# A helical minibinder against a NUDIX hydrolase

The target is a NUDIX hydrolase from Alphaproteobacteria, and the binder is a helical protein of 72 residues. All structures and outcomes here are computed predictions, with nothing measured at the bench.

Target sequence: MTECKLKGPSVKRIPEGDDRERLVCPDCGFIDYQNPRIVVGVVCTWQDKFLMCRRAIEPSVGKWTFPAGFMELNETVSEGAAREAREEAGIDVDVQDLIGIYQVPSVGHVMMMYRGVMRSPDYKAGIESLEVALFDWEDLPWDDLAFPSVEWTLRRYHAVRHEKDVQVAVENAVSHKFK

Starting binder: RLTILERLRELREREDDEVSYELMEIAAQIRRLRAYGGNPEEAERLLQLLRANEERFYRFWKEERREEEEEQ

Modelled complex:
């Protein structure tokens, strides 16, 4: 089989006018500027119950999360959150306030976390979900949450659940404890 | 592929929240390896190591929550 003619941006060097190593194509000089990726997520409620998805895909298969995923081109962050909710749980959510930003610098994630209200109680597990369910706050599966950002965001939601003018909280993965 | 194994070994010994997200990135790398004609036995072995790391992380995280509850 013929190998690919172009190697792509496979060489690390400091481009002219830059201050750090980048991946550069050795054939054409294209610079692959690798930037953080945006995750969009939304805590979805119906009459004070929380819509949670049990993950069907790696990592954390079988663990619970609210709908979330990577932002796509040609959408706003709130539109992306609504899309993820539809894809993962089959719900129609009115995405409201941004309540928090959760950051993981080591892997380059910035997570934009919203709250939102479901327009109906109807839900249907998407391909990425083993199941979907509504939980009272007291019954949330705290010991089976998929990621620390899920716990942080749920607790952030609870802290601001009665506020109409929400200030955005910012948290890093290394320190996610609530005070 | 060699990088994946080394990262899994390093992550097995870490106790912090970033482990969860580093495992997410490694899971994506294993899927790519499998999709582009990688050895399926090697991919499955790496997934087993990934799952072992996940189990260790969840034990750490559950203990961390318990300690936080005792402080309140």
């Amino acid at each position: 089989m013929t190998e690919c003619k172009l190697k792509g941006p496979s060489v690390k060097r400091i481009p002219e006018g830059d201050d750090r190593e980048r991946l550069v194509c050795p054939d054409c000089g294209f610079i692959d500027y690798q930037n953080p990726r945006i995750v969009v997520g939304v805590v979805c409620t119906w009459q004070d119950k929380f819509l949670m998805c049990r993950r069907a895909i790696e990592p954390s298969v079988g663990k619970w999360t609210f709908p979330a995923g990577f932002m796509e081109l040609n959408e706003t962050v709130s539109e992306g959150a609504a899309r993820e909710a539809r894809e993962e749980a089959g719900i129609d959510v009115d995405v409201q306030d941004l309540i928090g930003i959760y950051q993981v610098p080591s892997v380059g994630h910035v997570m934009m976390m919203y709250r939102g209200v479901m327009r109906s109680p109807d839900y249907k597990a998407g391909i990425e979900s083993l199941e979907v369910a509504l939980f009272d706050w007291e019954d949330l599966p705290w010991d089976d949450l998929a990621f620390p950002s899920v716990e942080w965001t749920l607790r952030r939601y609870h802290a601001v659940r009665h506020e109409k003018d929400v200030q955005v909280a910012v948290e890093n993965a290394v320190s996610h404890k609530f005070k | 592929r060699l990088t994946i194994l080394e990262r899994l070994r390093e992550l097995r010994e870490r106790e912090d929240d970033e482990v969860s997200y580093e495992l997410m990135e490694i899971a994506a790398q294993i899927r790519r390896l499998r999709a582009y004609g990688g050895n399926p036995e090697e991919a499955e072995r790496l997934l087993q190591l990934l799952r072992a790391n996940e189990e260790r992380f969840y034990r750490f995280w559950k203990e961390e929550r318990r300690e936080e509850e005792e402080e309140q």

The binder lays its second and third helices against the target. From helix 2, Tyr21 sits among target Val104, Met111, Phe147 and Pro148 and hydrogen bonds to Ser149. From helix 3, Trp61 covers the target's Leu145 to Pro148 stretch, while Arg65 pairs with target Asp143 and Glu151. Both helices also meet the target loop running from Glu58 to Ser60.

## Around target Pro148 and the Glu58 loop

Trial 1 changes binder Asp17 to Phe and Glu54 to Ser, and predicted binding is improved. Phe17 keeps the aspartate's contact with target Pro148 and reaches Trp152, offering a ring to nonpolar neighbors. Ser54 only grazes the target, giving up a backbone hydrogen bond to Ser60 but removing a negative charge beside Glu58. Either could explain the gain, and both are carried forward.

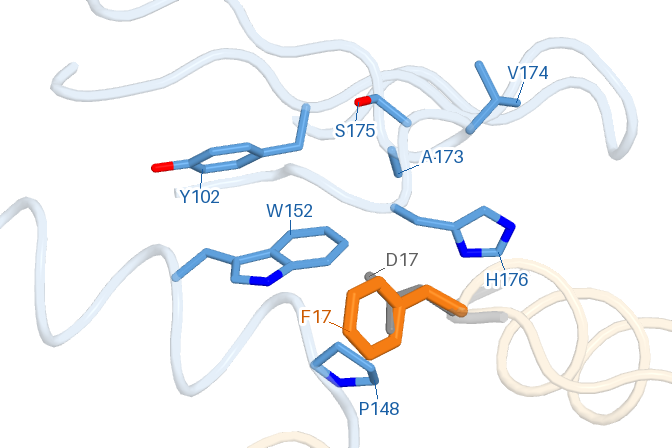
Asp17 to Phe near target Pro148 and Trp152, with the old side chain gray, the new one orange and target residues blue. Each close-up shows one of several predicted models, with close polar atoms joined by dashes; the discussion ignores those that don't recur across predictions.

Trial 2 combines Arg31 to Lys, Arg51 to Lys and Trp61 to Tyr, and ranks far worse, with no reliable pose. The arginines had held target Glu58 by its backbone and its carboxylate, and Trp61 had covered Leu145, Phe147 and Pro148. Lysine offers fewer hydrogen bonds and tyrosine less surface, but the blame cannot be apportioned.

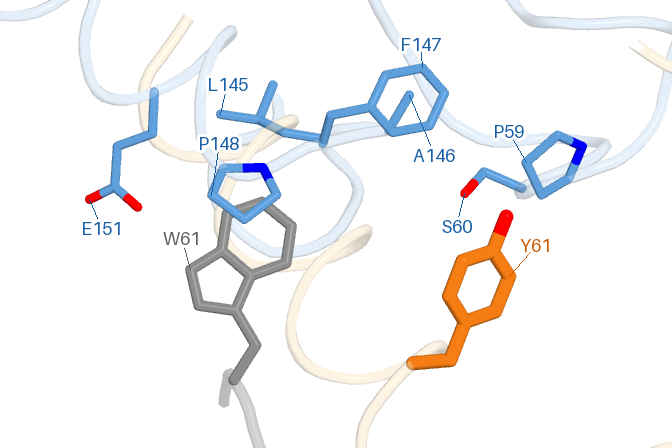
Trp61 to Tyr, overlaid on the earlier pose, with target Leu145, Phe147 and Pro148.

In trial 3, Asp16 to Lys is expected to reduce affinity. This binder loop residue only brushes target His176, and lysine finds no lasting partner. The local contacts do not explain the loss, and Asp16 stays.

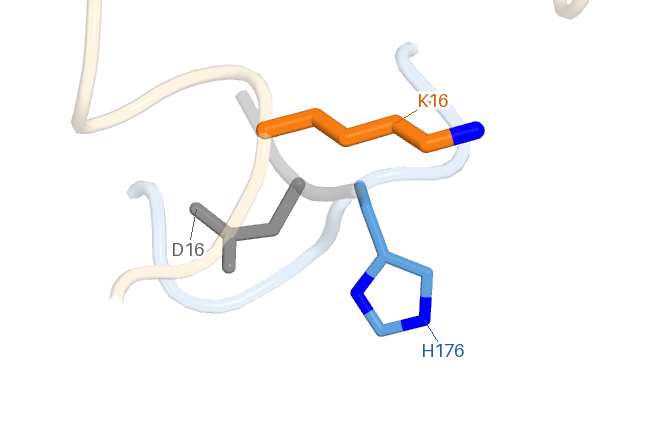
Asp16 to Lys beside target His176.

Trial 4, Tyr58 to His in helix 3, ranks better. Tyrosine had hydrogen bonded to the backbone of target Leu145 and Ala146. Histidine instead bonds to Ser60 and nestles against Ala146 and Lys63, while binder Ser54 gains a bond to the Ser60 backbone. The smaller polar ring may fit better between these target loops, and this becomes the best design so far.

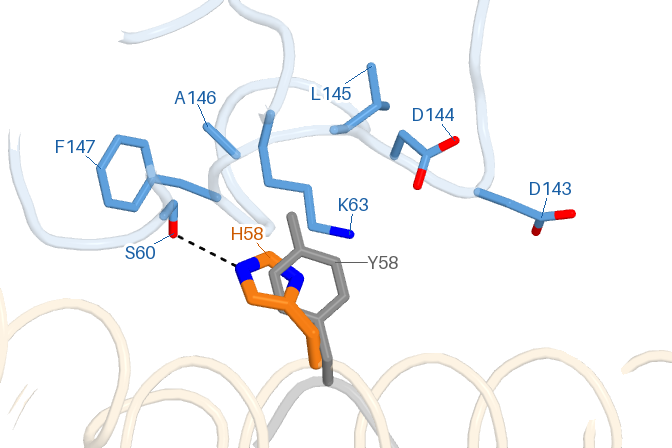
Tyr58 to His among target Ser60, Lys63, Leu145 and Ala146.

## The surface around target Pro59

With Met24 to Leu in trial 5, predicted binding is essentially unchanged. Both side chains touch target Pro59, Phe70 and Phe147, suggesting that either hydrophobic shape serves. Met24 is retained.

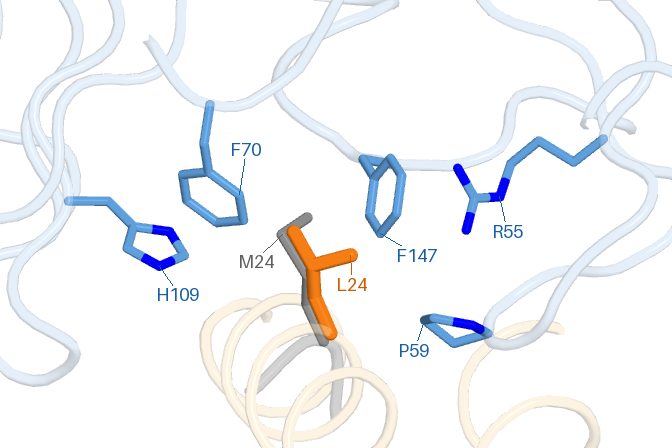
Met24 to Leu against target Pro59, Phe70 and Phe147.

Trial 6 pairs Leu23 to Met with Leu50 to Val and ranks about the same. Both positions still touch target Pro59, although the shorter valine no longer reaches Glu58. This edge seems tolerant of modest nonpolar changes, and neither is kept.

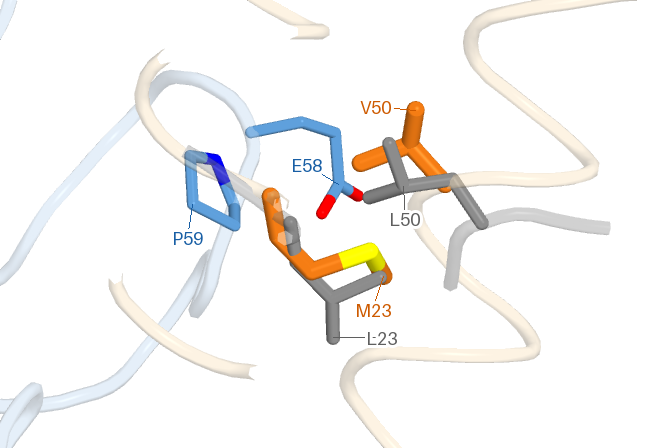
Leu50 to Val and Leu23 to Met beside target Glu58 and Pro59.

Leu50 to Arg, in trial 7, reduces predicted binding and is dropped. Arginine forms a salt bridge with target Glu58 but gives up leucine's packing on Glu58 and Pro59. Binder Leu23 also leaves Pro59, and Glu25 loses its salt bridge with target Arg37. The new charge pair apparently cannot make up for these losses.

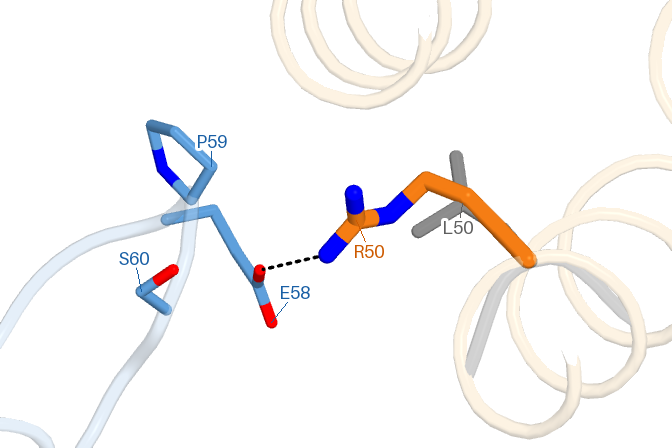
Leu50 to Arg near target Glu58 and Pro59, with the old binder overlaid on the new pose.

## The central hydrophobic patch and its rim

Trial 8 makes Tyr21 to Ile, Met24 to Lys and Glu71 to Val, and ranks far worse, yielding no convincing complex. Isoleucine lacks the ring and hydroxyl that engaged target Val104, Met111, Phe147 and Ser149, and lysine would bring a charge against Pro59 and Phe70. Those two are likelier causes than position 71, which had no steady target contact.

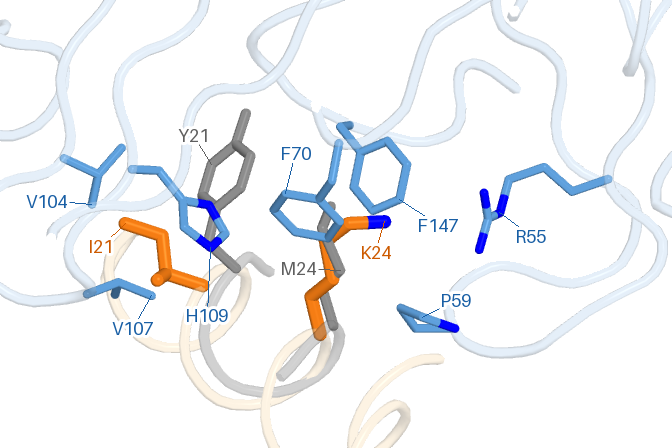
Tyr21 to Ile and Met24 to Lys, overlaid on the earlier pose, with target Pro59, Phe70, Val104 and Phe147.

In trial 9, Trp61 to Glu ranks worse and is discarded. The indole had covered target Leu145, Phe147 and Pro148, whereas glutamate scarcely reaches Pro148. Lost nonpolar packing is the probable cost, perhaps compounded by placing an acid near target Glu151.

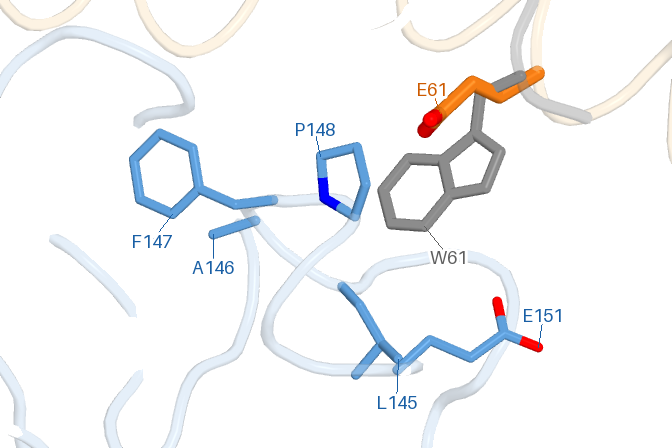
Trp61 to Glu beside target Leu145, Phe147, Pro148 and Glu151.

Trial 10 brings Ser20 to Ala, Ile26 to Val and Glu68 to Trp, which together are expected to enhance affinity. Ala20 settles on target Pro148, which serine only skimmed, and Trp68 packs against Phe178, which glutamate hardly reached. Position 26 has no steady target contact either way. Added nonpolar packing plausibly explains the gain, though no substitution is isolated, and all three go forward.

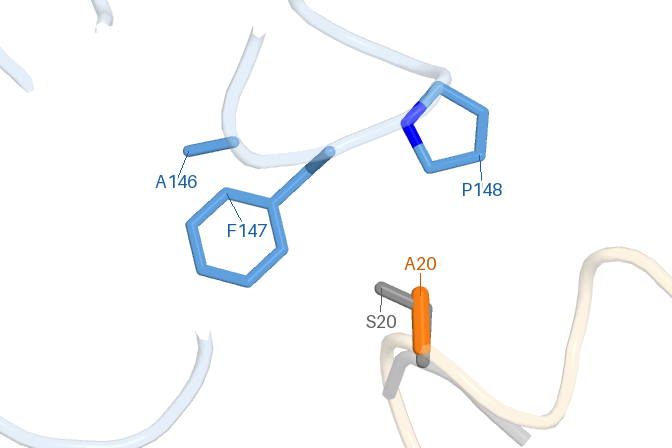
Ser20 to Ala next to target Ala146, Phe147 and Pro148.

Trial 11 tries Tyr21 to Phe, Ser54 to Leu and Arg65 to Val; predicted binding is greatly reduced, and no pose is trustworthy. The changes remove the hydroxyl that bonded to target Ser149, put bulk beside Ser60, and delete the charge that paired with Asp143 and Glu151. Any of these could contribute.

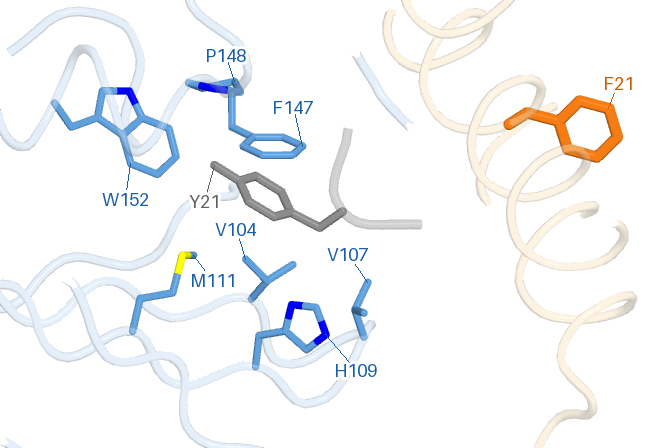
Tyr21 to Phe, overlaid on the earlier pose, among target Val104, Met111, Phe147 and Pro148.

Phe17 to Leu, Ala20 to Val and Tyr21 to Arg make up trial 12, which ranks far worse and has no dependable pose. All three original residues had touched target Pro148. Arginine would put a charge in a largely hydrophobic pocket, while valine may crowd the proline and leucine loses the aromatic face. Their effects cannot be separated.

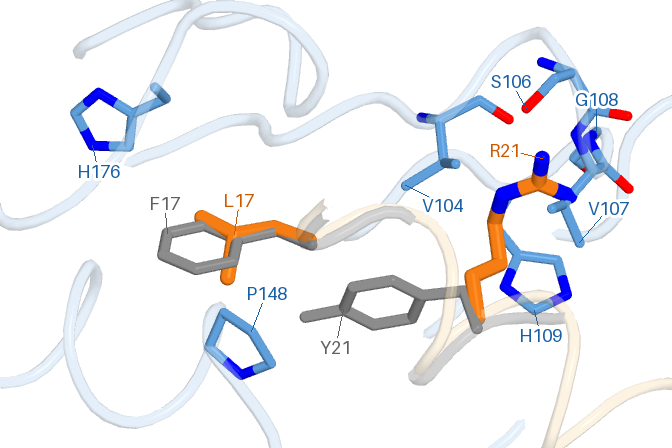
Tyr21 to Arg and Phe17 to Leu, overlaid on the earlier pose, with target Val104, Val107 and Pro148.

Trial 13 makes only Tyr21 to Trp, and predicted binding holds about level. Tryptophan loses the hydrogen bonds to target Ser149 and the contacts with Val107 and Phe147, but keeps Val104, Met111 and Pro148 and adds His109, Trp152 and Ala173. Those bonds therefore seem dispensable when a larger ring supplies other packing. Tyr21 stays.

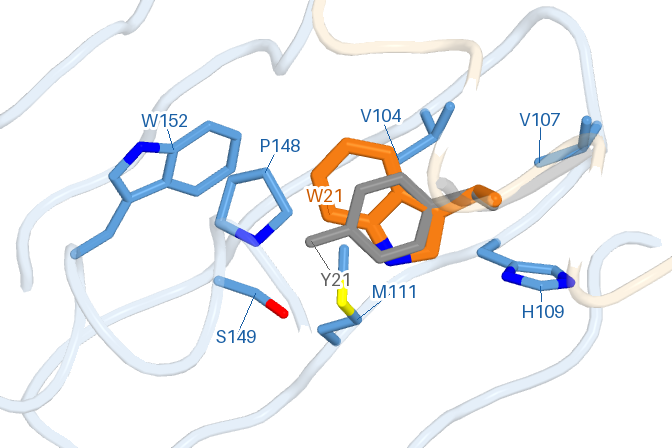
Tyr21 to Trp among target Val104, His109, Met111, Ser149 and Trp152.

## The flanks near target Phe70 and Asp143

Trial 14 joins Met24 to Leu, Leu49 to Ile and Lys62 to Arg, and ranks about the same. Leu24 keeps target Pro59 and Phe147 but leaves Phe70, and position 49 remains without a steady partner. Arg62 adds a hydrogen bond to the backbone of target Asp143, possibly offset by the like charge of target Lys63. None is adopted.

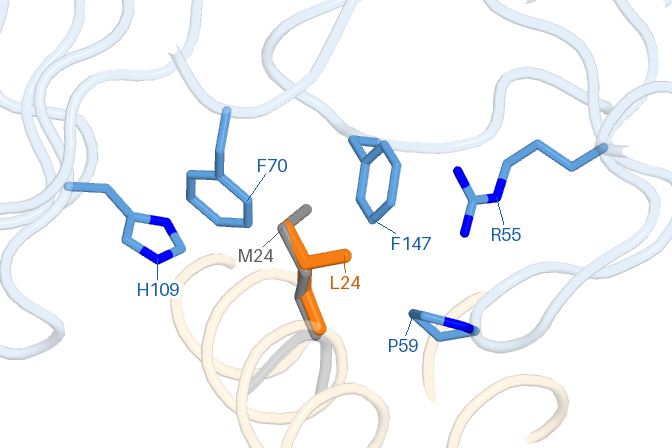
Met24 to Leu with target Pro59, Phe70 and Phe147.

In trial 15, Leu2 to Lys with Ala28 to Met leaves predicted binding much as it was. Position 2 makes no steady target contact. Met28 reaches target Arg37 and Phe70, which alanine did not, but binder Arg32 now lies near Arg37, and repulsion may cancel the benefit. Neither is kept.

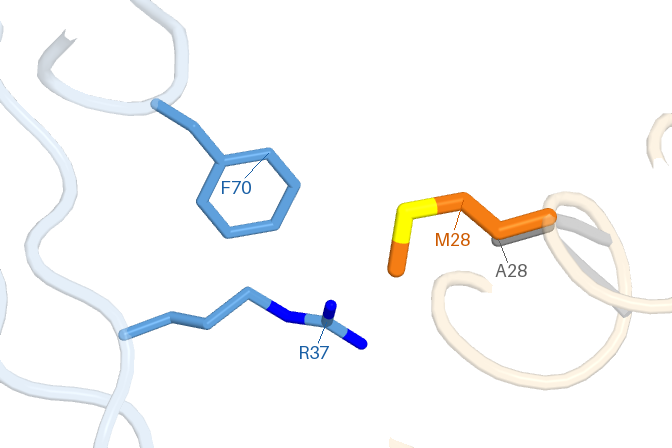
Ala28 to Met beside target Arg37 and Phe70.

Trial 16 combines Phe57 to Leu, Lys62 to His and Trp68 to Phe, and is expected to reduce affinity. Leu57 loses the phenylalanine's contact with target Pro148, whereas His62 adds a hydrogen bond to Asp143 and Phe68 still touches Phe178. Position 57 is the most evident suspect, though it is not tested alone.

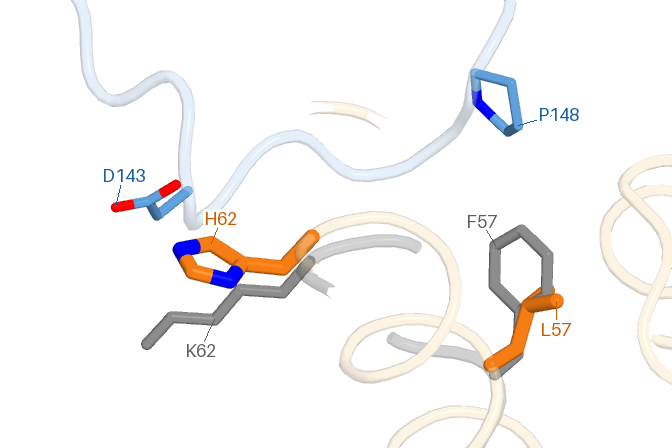
Lys62 to His and Phe57 to Leu with target Asp143 and Pro148.

## The whole interface

The best design overall comes from trial 10 and ranks far better than the start, with a confidently predicted interface. It carries Asp17 to Phe, Ser20 to Ala, Ile26 to Val, Glu54 to Ser, Tyr58 to His and Glu68 to Trp.

Final binder: RLTILERLRELREREDFEVAYELMEVAAQIRRLRAYGGNPEEAERLLQLLRANSERFHRFWKEERREWEEEQ

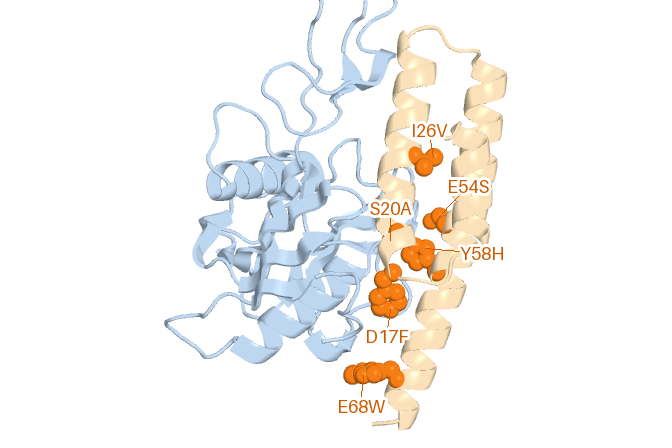
The final complex, with the target pale blue, the binder pale orange and side chains that differ from the start as orange spheres.

The predictions favor nonpolar cover around target Phe147 and Pro148, supplied by binder Phe17, Ala20, Phe57 and Trp61, with a large aromatic, Tyr or Trp, at position 21. Binder position 24 accepts Met or Leu against target Pro59 and Phe147, position 50 suits Leu or Val, and Trp68 extends the packing to target Phe178.

At the polar rim, the favored design has His58 and a small Ser54 beside target Ser60, Arg31 and Arg51 on target Glu58, and Arg65 on target Asp143 and Glu151. Of these, only His58 is tested alone.

The predictions argue against trading hydrophobic packing for charge, clearly at binder positions 50 and 61 and more tentatively at 21 and 24. They also disfavor lysine at position 16 and altering several core contacts at once.